# Shaping an antibody against a bacterial DUF4160 protein

A methionine at the very tip of the chain marks this site on a bacterial DUF4160 domain-containing protein. The site also takes in an acidic loop and strands bearing lysine and arginine. The binder is an antibody Fv, with its heavy and light chains each numbered sequentially. Every structure and binding outcome here is computed, and none is measured.

Target: MPTVLRVGPYRFFFYAGDYDEPPHIHVERESRTAKLWHDPVRLERSGGFSRAETQKIGRLVEQHKASLLRSWDEFFND

Starting design: VH: EVQLVESGGGLVQPGGSLRLSCAASGFTISDYYIHWVRKAPGKGLEWVARISIRWDVTRYADSVKGRFTISADTSKNTAYLQMNSLRAEDTAVYYCSRFDPDYYKGLDYWGQGTLVTVSS VL: DIQMTQSPSSLSASVGDRVTITCRASQDIDDELAWYQEKPGKAPKLLIYSASSLYSGVPSRFSGSRSGTDFTLTISSLQPEDFATYYCQQEYSKLWTFGQGTKVEIK

A model of the two together, with the target as the first chain:
């Protein structure tokens, strides 16, 4: 699961097996995880994050959207 | 309780066709990937196919590509494996299993398998 | 296509032994590897996911580790119910592949 971005305590990554889904990003902090779509940015699943923290994660994903999508396209469409 | 039950195995001649079913209960198959994995006599496990039902994407092992088709009927919560142009080397116990694309915890639940025998 | 090479093909061990099984990937697969246990007449059972994460309900005597493209399943103290065949499996590529299996037998 390649790391594509680290911001503060958050690790942003994807699984190589994500070939079969629209572009998205997994986010982890310690034992907490989340999965978000890019178009539009929205939460698919949260494991352990509060609503406030998922909103913060959503803003980080929006802020870095172009970079995250570029990393996705380079890995899955190349 | 999560359960997967395979059916439709049997004896078939080379070149014949067979359709396997994977009936799921305790979860909604459109939230998961459904996989088929087989075990031939005296051999190890071999991955065969998967379907992402939600995104309508299928993948096949090279050994079965063009001969096998994986599909699903969400109204019956059931996946299928259509096997055409069967060969002796397709003889195996066929398992279906599920994979959670949100958490990536492997193939966590499996059926008990259905035997397919391809013989003259 | 990613080949997964397990060793040994089989081993004999006694209850209480430390057992180590290795799996080598033909290319980098990051941590996207799982370990399964199979017993005769039964479906495979998930033990380890993401190379080192213990699946819920699996005894803590099982552990997984990674060094580059080499992956290890360890049973710290073998129990009677652990005599089985073990498989590694990569989920990194579009086409998933299993190792050839390692049979653990009673000595």
């Amino acid at each position: 699961m390649p790391t594509v971005l680290r911001v503060g305590p958050y690790r942003f990554f994807f699984y190589a097996g994500d070939y079969d889904e629209p572009p998205h990003i997994h986010v982890e902090r310690e034992s907490r995880t989340a999965k978000l779509w890019h178009d539009p940015v929205r939460l698919e699943r949260s494991g352990g994050f509060s609503r406030a923290e998922t909103q913060k994660i959503g803003r980080l994903v929006e802020q870095h959207k172009a970079s995250l999508l570029r990393s996705w396209d380079e890995f899955f469409n190349d | 309780e999560v359960q997967l039950v395979e059916s439709g195995g049997g004896l078939v001649q080379p070149g014949g066709s067979l359709r396997l079913s994977c009936a799921a209960s305790g979860f909604t198959i459109s939230d998961y990937y459904i996989h088929w994995v087989r075990k031939a006599p005296g051999k190890g496990l071999e991955w065969v196919a998967r379907i992402s039902i939600r995104w309508d994407v299928t993948r096949y092992a090279d050994s079965v590509k063009g001969r096998f088709t994986i599909s699903a009927d969400t109204s019956k919560n059931t996946a299928y494996l259509q096997m055409n142009s069967l060969r002796a080397e397709d003889t195996a116990v066929y398992y279906c299993s599920r994979f959670d694309p949100d958490y990536y915890k492997g193939l966590d639940y499996w059926g008990q398998g259905t035997l397919v025998t391809v013989s003259s | 296509d990613i080949q997964m090479t397990q060793s040994p093909s089989s081993l004999s061990a006694s209850v209480g032994d430390r057992v180590t099984i290795t799996c080598r990937a033909s290319q980098d697969i990051d941590d996207e590897l799982a370990w399964y246990q199979e017993k005769p007449g039964k479906a495979p059972k998930l033990l380890i996911y993401s190379a080192s994460s213990l699946y819920s309900g699996v005894p803590s005597r099982f552990s997984g580790s990674r060094s580059g493209t080499d992956f290890t399943l360890t049973i710290s103290s073998l129990q009677p119910e652990d005599f089985a065949t073990y498989y590694c499996q990569q989920e990194y590529s579009k086409l998933w592949t299993f190792g050839q299996g390692t049979k653990v037998e009673i000595k």

Each round tests substitutions on the baseline, the best design so far.

## Round 1

True or false: light E to F at position 32, with light S to I at position 50, loosens binding.

Prediction: true. Light E32 hydrogen-bonds to the backbone of target M1, A16 and G17, which phenylalanine cannot do. That loss may outweigh the new contact between light I50 and target Y15.

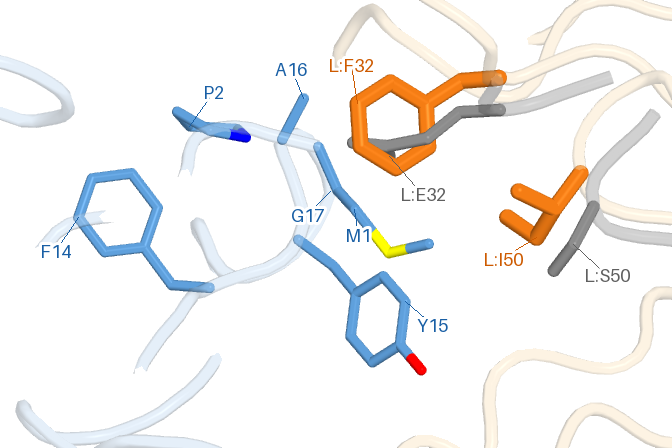
Light E32F and S50I near target M1, Y15, A16 and G17, with old side chains gray, new ones orange and target residues blue. Throughout, dashed lines are the polar contacts of just the one model drawn; the description keeps to bonds found in a majority of the models.

## Round 2

Would heavy D to F at position 102, with light Y to V at position 92, make binding worse or better?

Prediction: better. Heavy D102 forms salt bridges with target K35 and R45, but sits near the like charges of E21 and E44. Phenylalanine probably relieves that repulsion, and it spreads across target T33 to K35 and R45 to G47. Light V92 keeps the contact with target A16. Both substitutions enter the baseline.

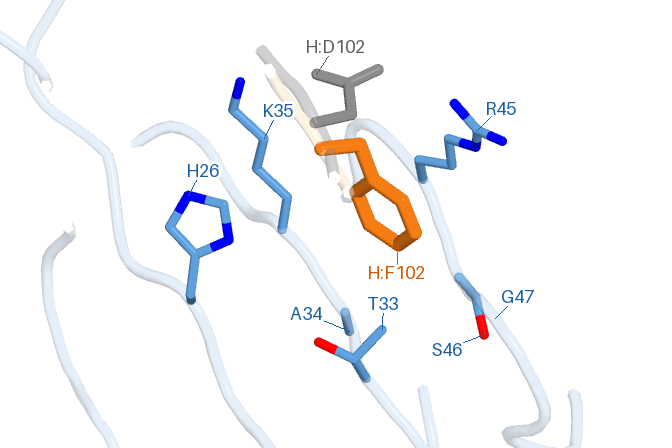
Heavy D102F near target T33, K35 and R45.

## Round 3

Does heavy R to Y at position 54 hold the target more firmly?

Prediction: no, less firmly. Tyrosine gives up the salt bridge to target E44 and finds no lasting contact. The positive charge seems worthwhile, even near target R42.

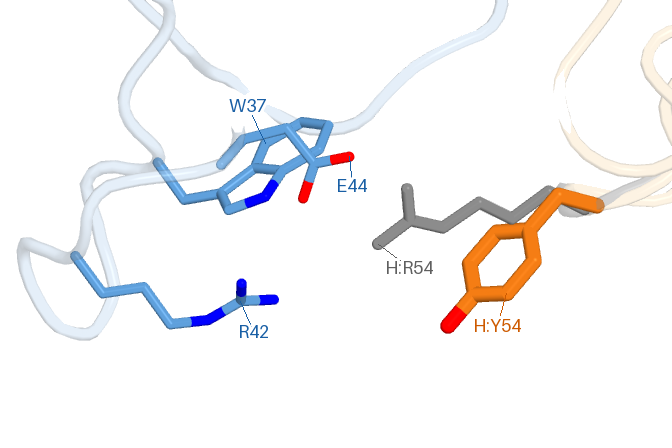
Heavy R54Y near target W37, R42 and E44.

## Round 4

Is binding preserved, improved or reduced by light D to Y at position 31?

Prediction: preserved. Tyrosine still touches target M1 but drops the hydrogen bond to its backbone, which appears dispensable. The baseline stays.

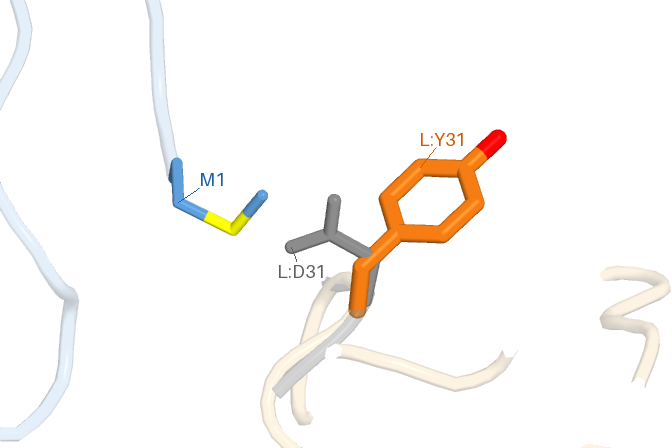
Light D31Y beside target M1.

## Round 5

True or false: heavy V to K at position 57, with light D to V at position 31, costs some binding.

Prediction: false, binding is retained. Heavy K57 rests against target D20 as valine does, without forming a salt bridge. Light V31 touches target M1 but loses the hydrogen bond. Neither is kept.

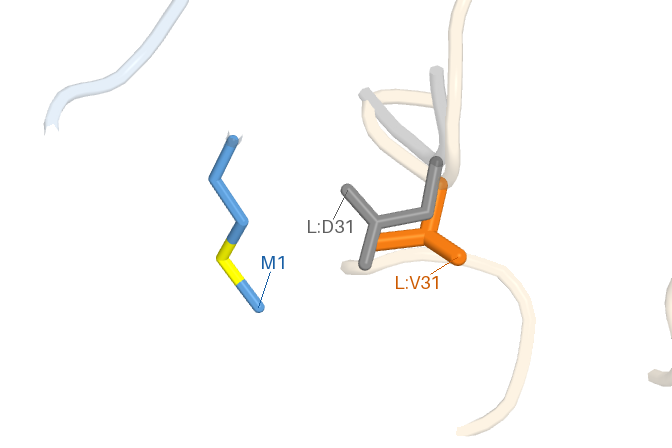
Light D31V beside target M1.

## Round 6

Do heavy R to K at position 54 and heavy F to D at position 102 make a better binder?

Prediction: no, a far poorer one. Heavy K54 still pairs with target E44, so suspicion falls on D102. It regains its salt bridges, but surrenders the ring's broad contact and again sits near negative E44.

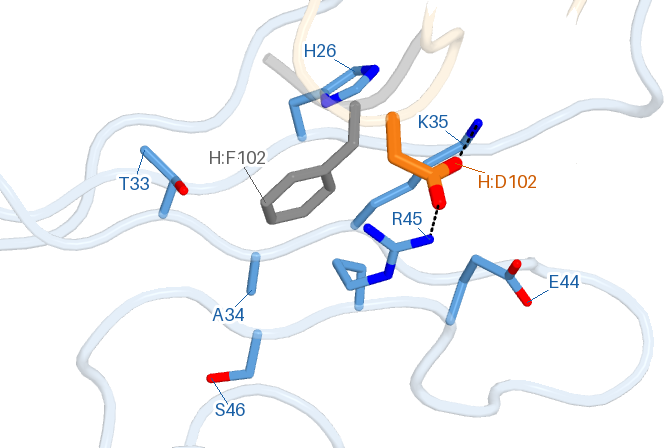
Heavy F102D near target K35, E44 and R45.

## Round 7

True or false: heavy W to Y at position 55, with light E to W at position 32, weakens binding.

Prediction: true, by a wide margin. Heavy Y55 covers the same target residues as tryptophan: E21, P22 and W37. Light W32 loses all of glutamate's backbone hydrogen bonds, making it the likelier cause.

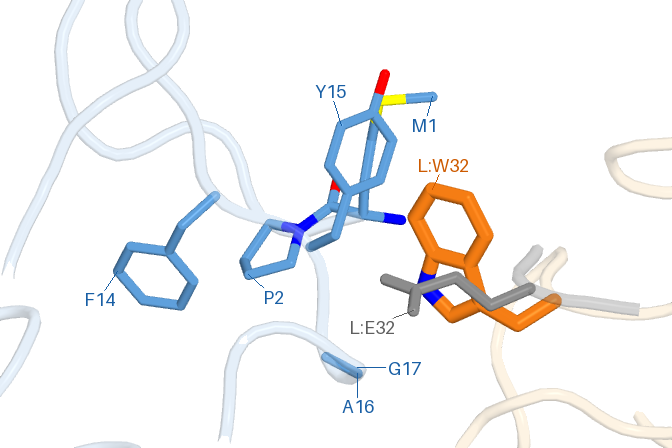
Light E32W near target M1, Y15, A16 and G17.

## Round 8

Would heavy P to R at position 101 hurt or help?

Prediction: neither. Proline only grazes the target, while arginine adds a salt bridge to E21 and a backbone hydrogen bond with K35. The contacts do not explain the lack of gain, and proline stays.

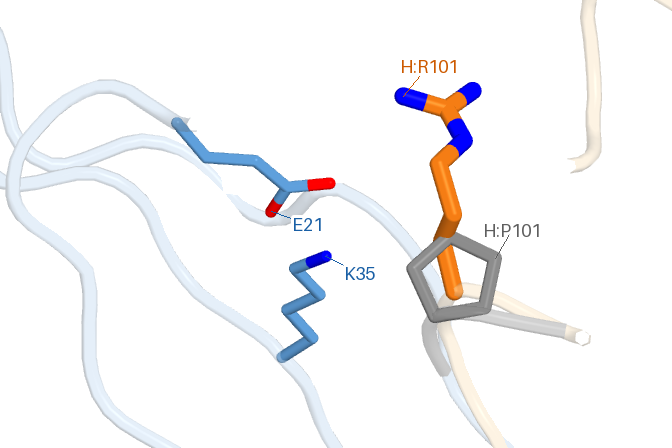
Heavy P101R near target E21 and K35.

## Round 9

Does light D to K at position 31 give a firmer grip?

Prediction: no, about as firm. Lysine reverses the charge and lets go of target M1, suggesting this position contributes little. The baseline keeps aspartate.

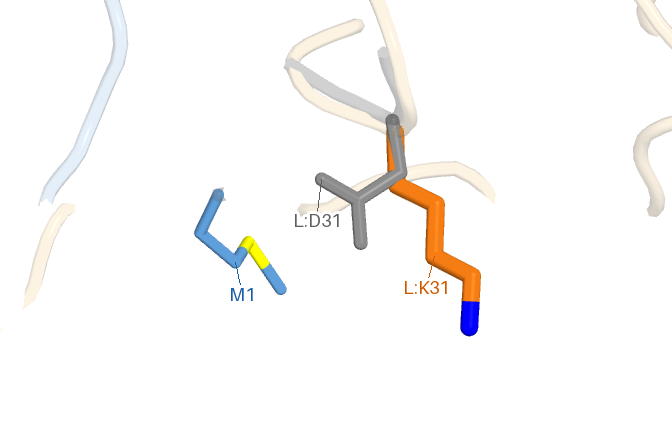
Light D31K with target M1.

## Round 10

Is binding preserved, improved or reduced by heavy D to Y at position 100 with light K to R at position 94?

Prediction: reduced. Heavy position 100 trades a salt bridge with target R45 for a hydrogen bond, a plausible cost. Light R94 stays against target Y19 and adds a backbone hydrogen bond.

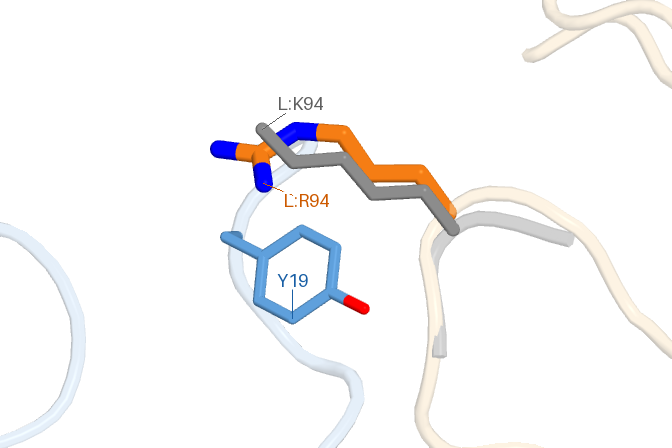
Light K94R beside target Y19.

## Round 11

True or false: heavy V to P at position 57, with light D to N at position 30, sacrifices some binding.

Prediction: true. Light N30 only brushes target M1, and both it and light E32 lose their hydrogen bonds to that residue. Heavy P57 still touches target D20, though proline could strain its loop. Either substitution could be responsible.

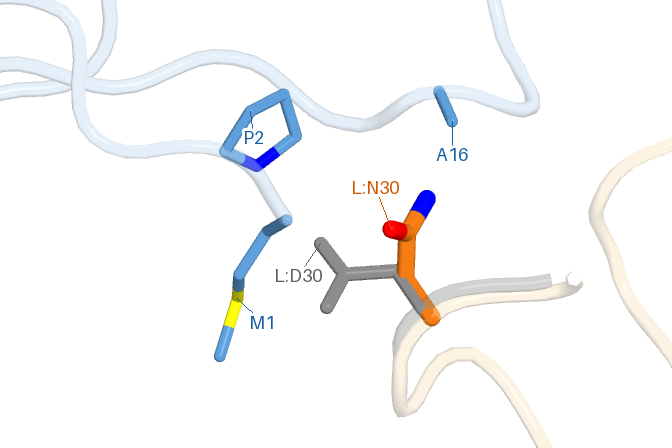
Light D30N near target M1, P2 and A16.

## Round 12

Do light D to T at position 30 and light S to R at position 50 make a better binder?

Prediction: yes. Light T30 keeps the hydrogen bond to the backbone of target M1, so a charge seems unnecessary there. Light R50 reaches target M1 and Y15, where the short serine hardly meets M1. They share the credit and join the baseline.

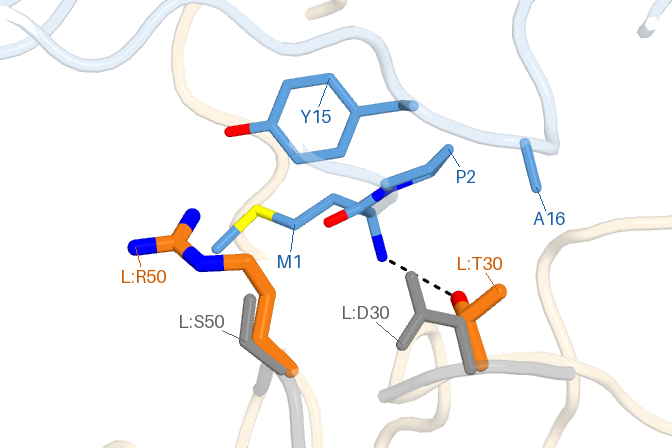
Light D30T and S50R near target M1, P2, Y15 and A16.

## Round 13

True or false: heavy Y to V at position 104, with light D to L at position 31, loosens binding.

Prediction: true. Heavy Y104 lies against target Y15 and D18 and hydrogen-bonds to D18, whereas valine holds neither. Light L31 loses its hydrogen bond to target M1, but earlier rounds tolerate that, which points to valine.

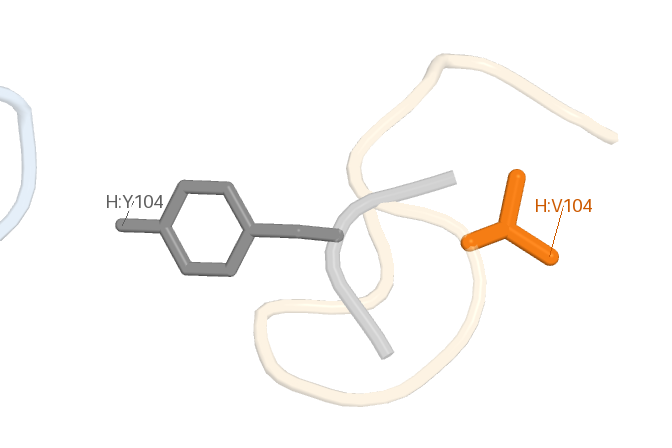
Heavy Y104V, with the old binder overlaid on the new pose and no target residue near enough to draw.

## Round 14

Would heavy V to T at position 57, with heavy F to D at position 102, make binding worse or better?

Prediction: worse. Heavy T57 adds a hydrogen bond to target D20, while D102 again swaps broad contact for salt bridges beside target E44. Two setbacks with different partners suggest this spot prefers the ring.

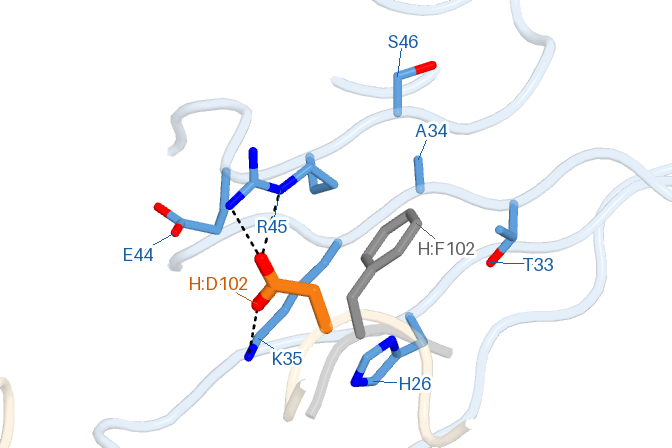
Heavy F102D near target K35, E44 and R45.

## Round 15

Do heavy Y to I at position 104 and light V to M at position 92 secure the target more firmly?

Prediction: no, less firmly. Heavy I104 touches target M1, Y15 and H26, and light M92 adds target F75. The extra contact may not repay the lost hydrogen bond to target D18.

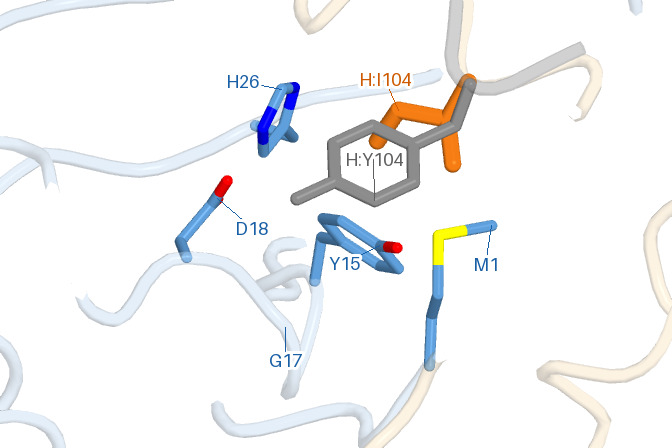
Heavy Y104I near target M1, Y15, D18 and H26.

## Round 16

Is binding preserved, improved or reduced by heavy Y to T at position 103?

Prediction: preserved. Tyrosine leans on target T33 and R45, while threonine merely skims Y15 and R45. This ring seems optional, though the baseline retains it.

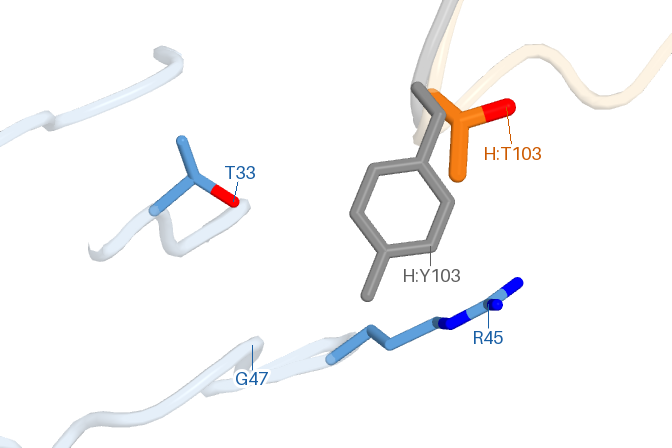
Heavy Y103T near target T33, R45 and G47.

## Round 17

True or false: light E to W at position 32, with light S to Q at position 93, costs binding.

Prediction: true, a great deal. Light W32 still touches target Y15 and A16 but loses the backbone hydrogen bonds to A16 and G17. Light position 93 has little contact to lose, so replacing glutamate is again the probable cause.

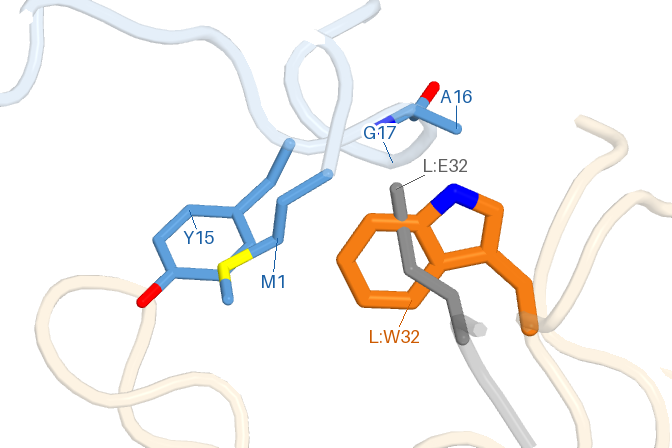
Light E32W near target M1, Y15, A16 and G17.

## Round 18

Does heavy Y to H at position 104 make a better binder?

Prediction: yes. Histidine keeps the contact with target Y15 and the hydrogen bond to D18, but no longer presses against D18. A smaller polar ring may fit more comfortably, though the contacts do not settle why. It is kept.

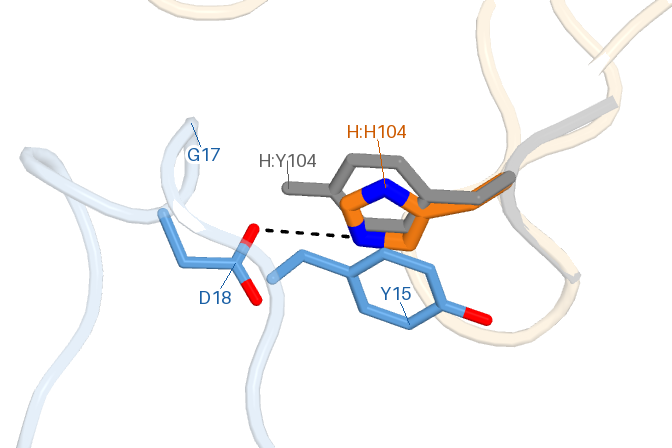
Heavy Y104H near target Y15, G17 and D18.

## What this target wants

The best design comes from round 18 and carries heavy F102 and H104 with light T30, R50 and V92. Its modelled interface is confident, and it is predicted to bind far better than the start.

Final design: VH: EVQLVESGGGLVQPGGSLRLSCAASGFTISDYYIHWVRKAPGKGLEWVARISIRWDVTRYADSVKGRFTISADTSKNTAYLQMNSLRAEDTAVYYCSRFDPFYHKGLDYWGQGTLVTVSS VL: DIQMTQSPSSLSASVGDRVTITCRASQDITDELAWYQEKPGKAPKLLIYRASSLYSGVPSRFSGSRSGTDFTLTISSLQPEDFATYYCQQEVSKLWTFGQGTKVEIK

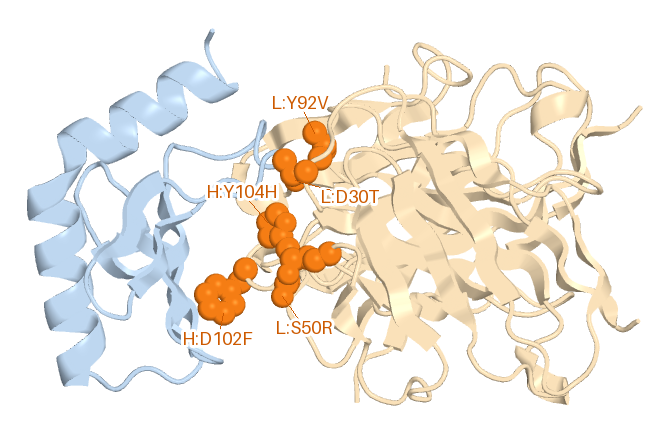
The final complex, with the target pale blue, the binder pale orange and the changed side chains as orange spheres.

On the heavy chain, the predictions favor an aromatic ring at 102 across the target's strands and a polar ring at 104 that reaches target D18. They also favor complementary charges, with R54 facing target E44 and probably D100 facing target R45. Heavy R50 and R59 pair with target D20 but go untested, while W55 covers target E21, P22 and W37.

On the light chain, they favor E32 bonding to the backbone of target A16 and G17, and a hydrogen-bonding residue at 30 together with a long arginine at 50, both meeting target M1. Light 31 and heavy 101 and 103 tolerate the changes tried.

The predictions argue against aromatics at light 32, aspartate at heavy 102, tyrosine at heavy 54 and aliphatic side chains at heavy 104, although most of that evidence comes from paired substitutions.